# Stepwise changes to a minibinder against an anti-anti-sigma factor

The target is an anti-anti-sigma regulatory factor (an antagonist of an anti-sigma factor) from Oceanospirillales.

Target sequence: MTSGRVQVAFHQRMHIIRLLGDVRLNLCSTLERYLDDILARPDFDNVIVDLSAADGVDSTTLGQIAKISILCRDRFGIVPTISSPNPGITRILLSMGFDQVFHIVDEPFKDEASFQEWVADSLCEDEAREQVIAAHRVLMSLNEKNKNTFKELVDSLESDRSHS

Starting minibinder, 81 residues: KKKEKRKRSWLRLVKIYANHAFRMMSKVLEKIKKRDDDDDDDDDDDDDDDDDDDEEDYEAGKPLAIALLATLLDLYKQALQ

Predicted complex (target, then binder):
């Protein structure tokens, strides 16, 4: 079983997050922790999302990854980089407009940073529903095509929620 | 036990998500069927990068559907525990 894994490093004034294997919904809480880690260490020049060892991605985790760009733009005025040498994954990124909010490169990431493995937490169903809703809202915010693509899904999930 | 209530909640989420994913796949397939005719006629001078959006919509739709189906599968696995 090769569940997805997250490794992080801070090296030469770069925040680096590496996603390995099947990058799926169960990693979303770990990606939220990474946003906090960036905010806690604001003296940096760049953020790199390394997908060189990723075998697959899902739309919910992509929404979480897009939050990295929104944070970098809104709080730090920078555009982060994605390393995506797998053309199947790159086509997924492009289909959701990630080239509008990341610098996407096809070179594998080769830096010799000291990576630390971060463990994914389990989710309950209420947390997963909220993560799916939130992630697809982020994807909707990237461009009008995504907004139209995901609006019905998000509306249906929100109306199913017993929240008011 | 509370597991049965939670499994039911997960399966409802799966159903909503699957309906959306299937509707999107149907739209992609229907678009492809309707746009076959233009290729014949024009002289292909082409070499230009006049992209034909219909074929690109099909190619873009496949990766998007793969990403959505991956989320669907993950939600279903959670429902099964």
């Amino acid at each position: 079983m090769t569940s997805g894994r997250v490794q992080v490093a801070f090296h030469q004034r770069m925040h680096i997050i590496r996603l390995l294997g099947d990058v799926r919904l169960n990693l979303c809480s770990t990606l939220e922790r990474y946003l906090d880690d960036i905010l806690a260490r604001p003296d940096f020049d760049n953020v790199i999302v390394d997908l060189s060892a990723a075998d697959g991605v899902d739309s919910t985790t992509l929404g979480q990854i897009a939050k990295i760009s929104i944070l970098c733009r809104d709080r730090f005025g920078i555009v982060p980089t994605i390393s995506s040498p797998n053309p199947g994954i790159t086509r997924i990124l492009l289909s959701m407009g990630f080239d509008q909010v990341f610098h996407i490169v096809d070179e594998p990431f080769k830096d010799e940073a000291s990576f630390q493995e971060w463990v994914a937490d389990s989710l309950c169903e209420d947390e997963a529903r909220e993560q799916v809703i939130a992630a697809h809202r982020v994807l909707m915010s990237l461009n009008e095509k995504n907004k139209n693509t995901f609006k019905e899904l998000v509306d249906s999930l929100e109306s199913d929620r017993s929240h008011s | 036990k509370k597991k049965e209530k939670r499994k039911r909640s997960w399966l409802r989420l799966v159903k909503i998500y699957a309906n959306h994913a299937f509707r999107m796949m149907s739209k992609v397939l229907e678009k492809i069927k309707k746009r076959d005719d233009d290729d014949d006629d024009d002289d292909d001078d082409d070499d230009d990068d006049d992209d034909d959006d219909d074929e690109e919509d099909y190619e873009a739709g496949k990766p998007l559907a793969i990403a959505l189906l991956a989320t669907l599968l993950d939600l279903y696995k959670q429902a099964l525990q």

The site is mostly helical, taking in target residues L25, N26, S59 and T60, parts of R91 to M96, and helix faces between E125 and D160. Target loops add S3, R24, D58, L123 and C124, among others.

All structures here are modeled, and every binding outcome is a prediction rather than a measurement. Each step changes the template, meaning the best design so far. The first template is the starting design, which has no reliable placement on the target.

## Step 1: S to W at position 9

The old serine, in the binder's first helix, has no assignable contacts. Computationally, the binder carrying W9 binds comparably to the template. The large aromatic side chain leaves the placement unresolved and is not kept.

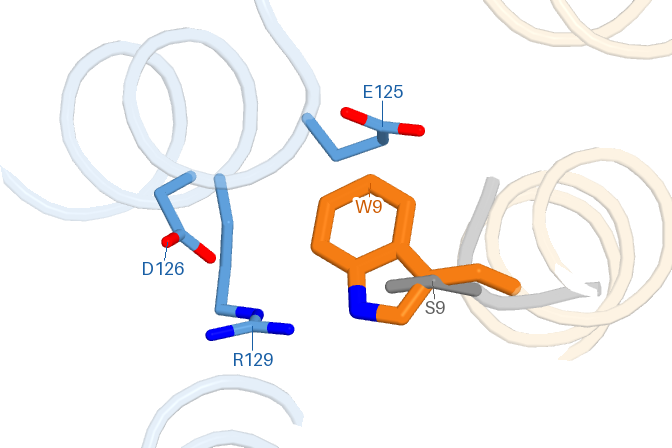
S to W at position 9 near target E125, D126 and R129, with the old side chain gray, the new one orange and target residues blue. Each close-up shows one of several predicted models, with close polar atoms joined by dashes; only those that persist from model to model count as bonds in the text.

## Step 2: I to V at position 66

Binder I66 lies in the second helix, with no known partner. The predicted binding outlook is neutral. Trimming one carbon does not settle the binder on the target, and I66 stays.

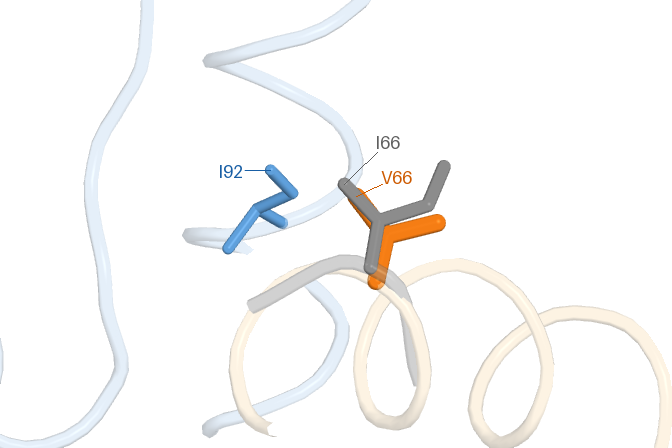
I to V at position 66, shown with target I92.

## Step 3: A to L at position 70

Binder A70, also in the second helix, has no dependable contacts. If you make it leucine, predicted binding stays put. The added hydrophobic bulk yields no trustworthy pose, and the template stands.

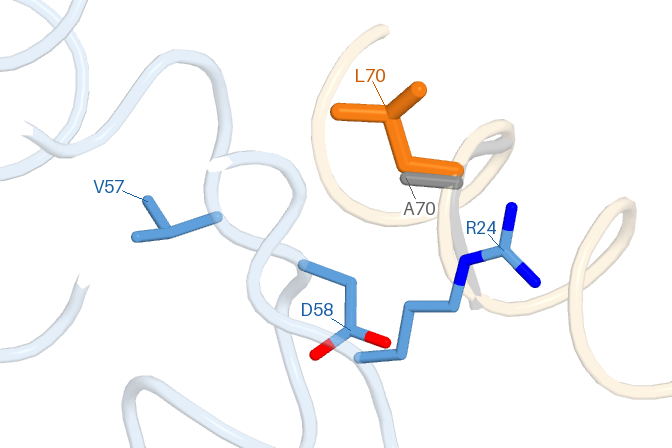
A to L at position 70, with target R24, V57 and D58.

## Step 4: R to Q at position 12 and A to V at position 67

The binder loses a charge in its first helix and gains bulk in its second; neither old residue has defined partners. In the model, this variant binds about as well as the template. Its placement remains uncertain, and both changes are dropped.

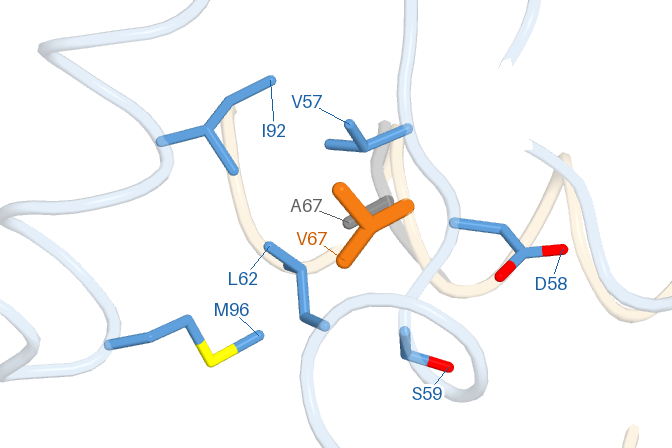
A to V at position 67, with target residues including D58, S59 and I92.

## Step 5: Y to E at position 17

What binder Y17 touches from the first helix is unknown at this point. The computed binding outlook for glutamate is negative. An aromatic ring gives way to a charge, but without a reliable pose, contacts cannot explain the decline. Y17 stays.

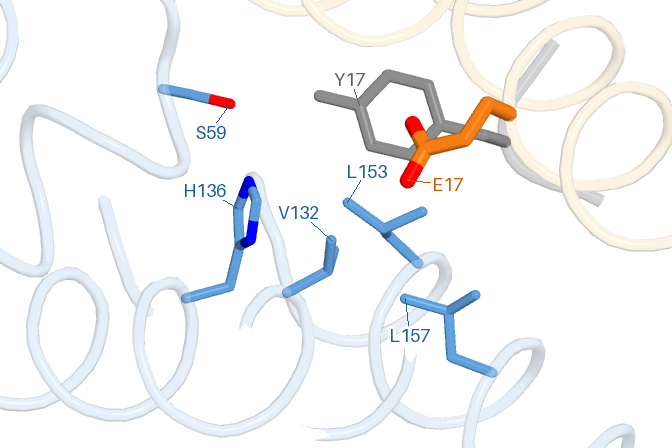
Y to E at position 17, with target S59, V132, H136, L153 and L157.

## Step 6: L to M at position 64 and L to Q at position 73

Both leucines belong to the binder's second helix and lack established contacts. If you make these changes together, predicted binding goes up sharply, and this design becomes the template.

The binder now has a defined pose. Its M64 rests against target S95, M96, T149 and F150, while its Q73 hydrogen-bonds to target R24. Flexible methionine may fit the partly hydrophobic patch, and glutamine offers arginine a polar partner that leucine cannot. Neither change is tested alone, so the credit cannot be divided.

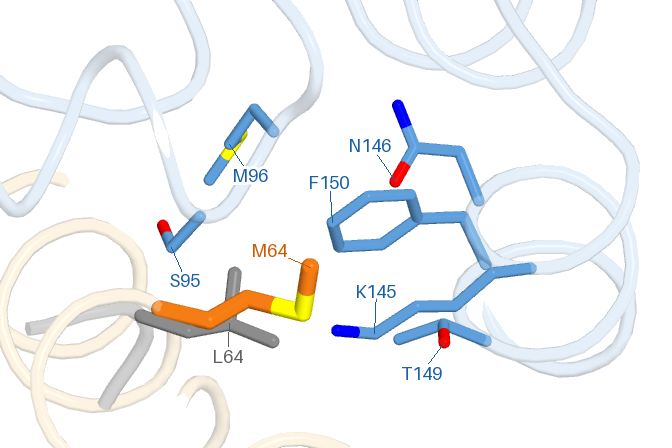
L to M at position 64, with target residues including S95, M96, T149 and F150.

## Step 7: A to R at position 67

Binder A67 sits against target D58 and S59, sharing a main-chain hydrogen bond with S59. Computationally, the arginine variant binds far less favorably than the template. The defined pose disappears, probably because backbones this close leave no room for a long side chain, even one opposite in charge to target D58. A67 stays.

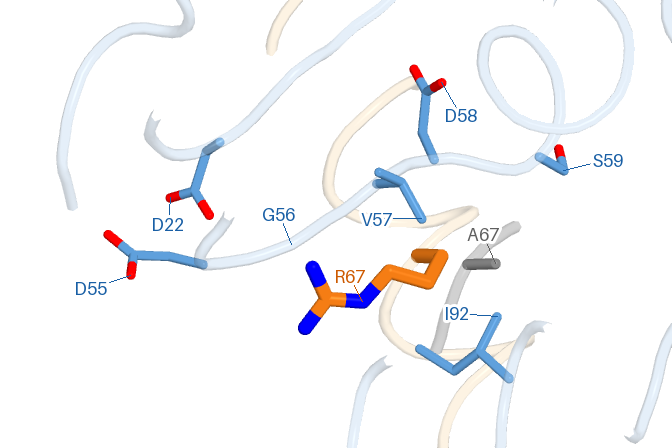
A to R at position 67, with target residues including V57, D58 and S59.

## Step 8: E to D at position 56

Binder E56, in the second helix, makes no consistent contact with the target. The predicted outlook for the shorter acid is neutral. Aspartate finds no lasting partner either, suggesting that the position lies outside the interface. The template is unchanged.

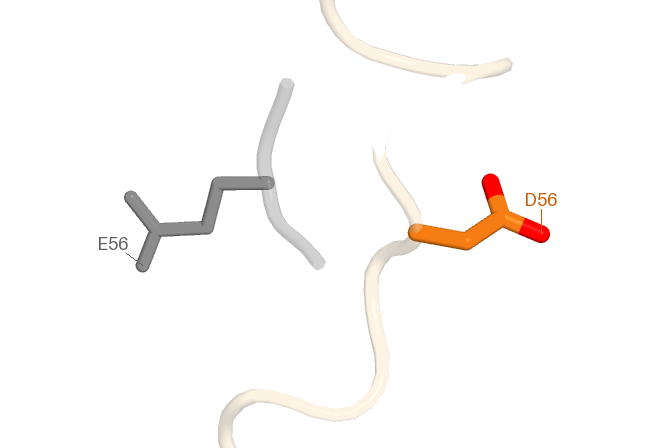
E to D at position 56, with the old binder laid onto the new pose and no target residue near enough to draw.

## Step 9: L to I at position 75

Binder L75, in the second helix, packs against target L25. If you make it isoleucine, modeled binding goes down, so leucine stays.

I75 only grazes target L25 and V132. Elsewhere, binder Y17 gains contact with target H136, and binder L13 loses contact with target E125. Branching closer to the backbone probably spoils the fit that leucine achieves.

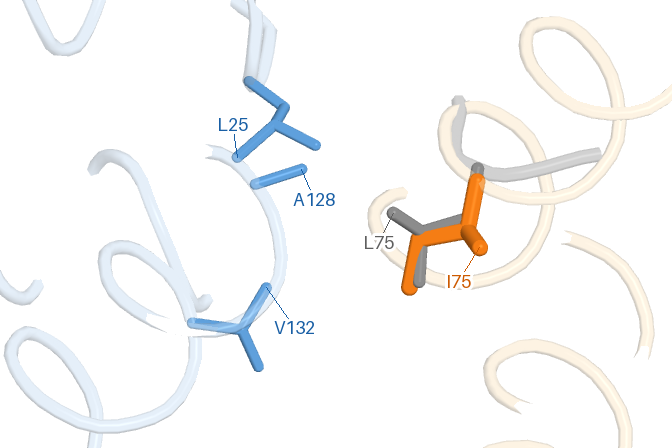
L to I at position 75, with target L25, A128 and V132.

## Step 10: D to Q at position 57

Binder D57, in the second helix, just brushes target K145. The glutamine variant is computed to bind much like the template and is not kept.

Q57 has no steady partner. Binder Q73 and D74 lose their hydrogen bonds to target R24 and the L25 backbone, respectively, while D74 no longer sits close to the like-charged target D58. These effects may cancel.

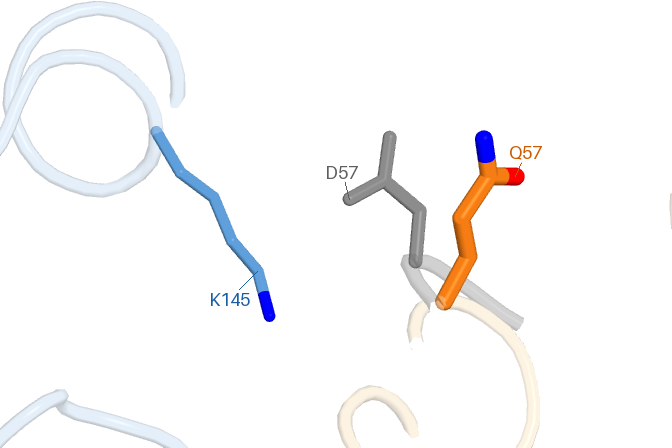
D to Q at position 57, with target K145.

## Step 11: I to S at position 16

Binder I16, in the first helix, leans on target S156, L157 and D160. The predicted binding outlook for serine is positive, and S16 enters the template.

S16 hydrogen-bonds to target D160. Binder H20 now meets target S156, binder M24 meets target F150, and binder K27 forms a salt bridge with target E152. In exchange, binder R12 loses its packing and salt bridge with target D160, and binder Y17 its hydrogen bond to target S59. The small polar residue may let the whole helix settle more favorably.

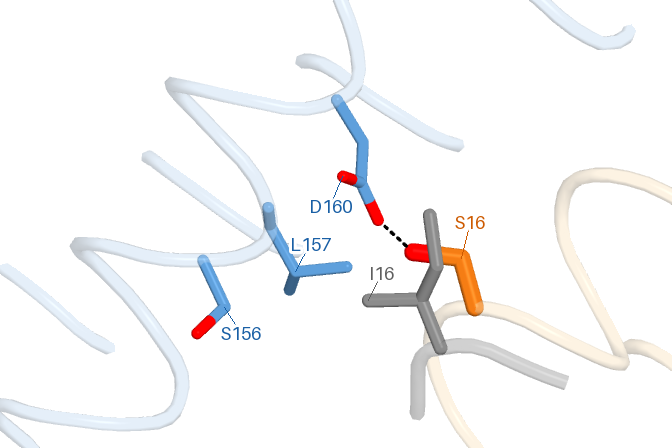
I to S at position 16, with target S156, L157 and D160.

## Step 12: W to F at position 10

Binder W10, in the first helix, covers target L123, C124, E125 and A128. If you make it phenylalanine, expected binding falls. F10 touches the same residues, so the contacts offer no clear explanation. W10 stays.

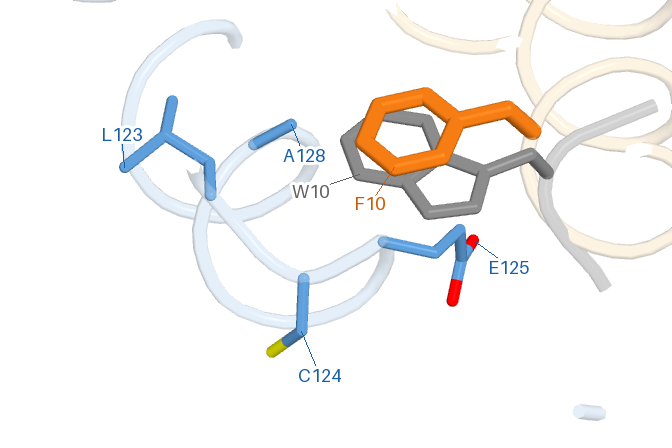
W to F at position 10, with target L123, C124, E125 and A128.

## Step 13: S to G at position 9

In the current template, binder S9 hydrogen-bonds to target E125. Computationally, the glycine variant binds comparably. G9 makes only glancing contact with E125, which suggests that the hydrogen bond contributes little. The template keeps S9.

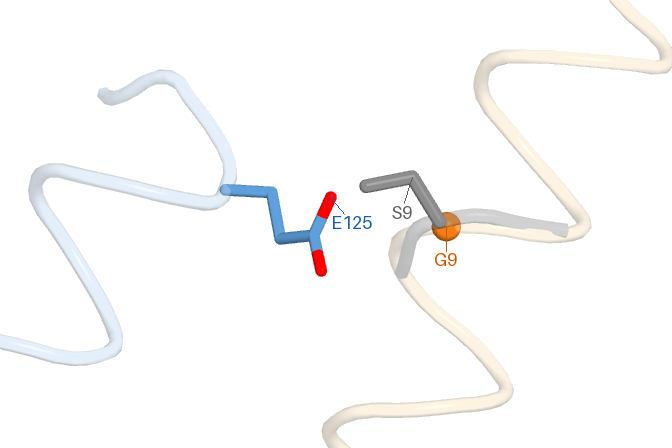
S to G at position 9, with target E125.

## Step 14: A to V at position 70

Binder A70 now lies against target D58. The modeled outlook for valine is negative, and alanine stays.

V70 still touches D58, and binder L68 gains contact with target S59. Valine may crowd the target loop, and it favors helices less than alanine does. Leucine's neutral result in step 3 comes from a binder with no settled interface to disturb.

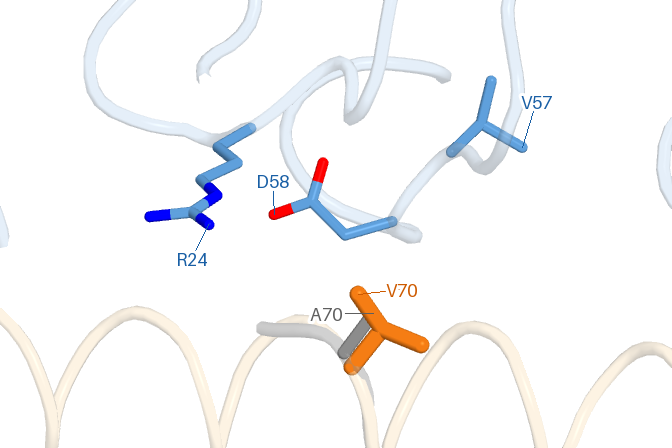
A to V at position 70, with target R24, V57 and D58.

## Step 15: D to E at position 74

Binder D74, in the second helix, rests on target R24 and L25, with a salt bridge to R24 and a hydrogen bond to the L25 backbone. It also lies near the negative target D58. If you make it glutamate, predicted binding rises greatly, and E74 joins the template.

E74 keeps the salt bridge and extends its packing to target N26, giving up both the backbone hydrogen bond and the close approach to D58. Binder H20 gains target L157, binder Q73 re-forms a lapsed hydrogen bond to target R24, and binder Y17 loses target L153. The extra carbon plausibly eases repulsion while preserving the attraction to arginine.

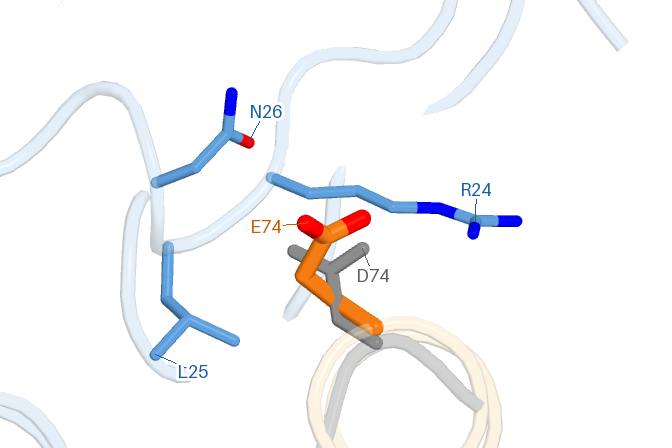
D to E at position 74, with target R24, L25 and N26.

## Step 16: W to F at position 10

In the updated template, binder W10 still contacts target L123, C124, E125 and A128. The phenylalanine variant is predicted to bind about as well as the template and is not adopted.

F10 retains those partners. Binder R6 gains a hydrogen bond to the backbone of target L123, binder Q78 packs against that residue, and binder Y17 recovers target L153. These additions may offset the cost seen in step 12.

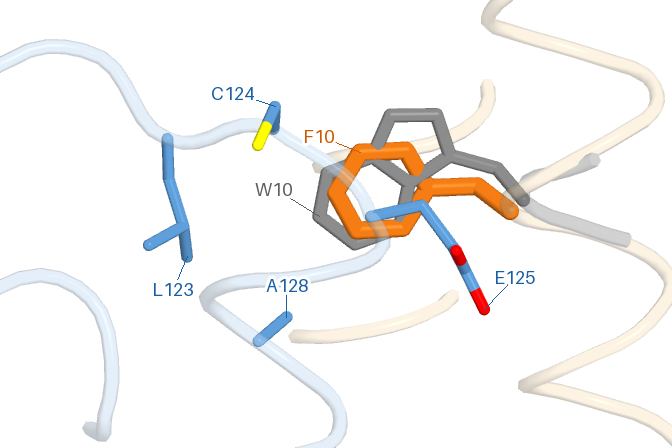
W to F at position 10, beside target L123, C124, E125 and A128.

## The resulting design

The best design comes from step 15 and is predicted to bind far better than the start, with a confidently modeled interface. It carries I to S at position 16, L to M at position 64, L to Q at position 73 and D to E at position 74.

Final sequence: KKKEKRKRSWLRLVKSYANHAFRMMSKVLEKIKKRDDDDDDDDDDDDDDDDDDDEEDYEAGKPMAIALLATLQELYKQALQ

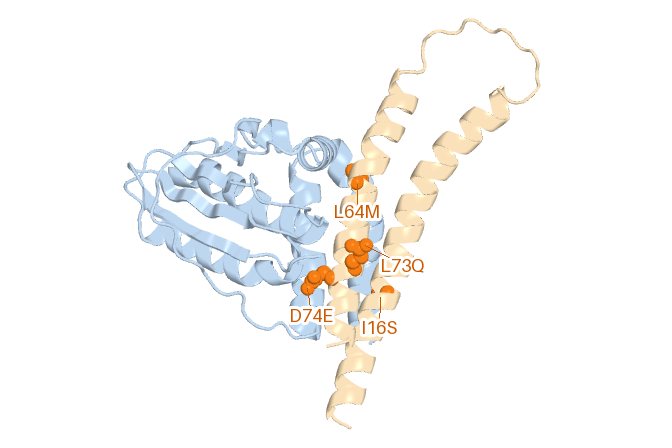
The final complex, with the target pale blue, the binder pale orange and side chains that differ from the start as orange spheres.

## What this target wants from a binder

On the binder's second helix, the predictions favor M64 at the target's M96 and F150 patch together with polar Q73 beside target R24. Position 74 does better with the longer acid, which reaches R24 while staying clear of target D58, and position 75 with leucine against target L25. Alanines at 67 and 70 suit the close approach to target D58 and S59. Binder T71, never varied, hydrogen-bonds to that same stretch.

On the first helix, the predictions favor a small polar residue at 16 facing target D160, accompanied by contacts from binder H20, M24 and K27. Tryptophan is the safer aromatic at 10, though phenylalanine matches it in one background. Binder Y17 lies on the hydrophobic target residues V132 and L157.

The models disfavor arginine at 67 most strongly, and also valine at 70, isoleucine at 75 and glutamate at 17. The changes tried at binder positions 9, 56 and 57 make little predicted difference.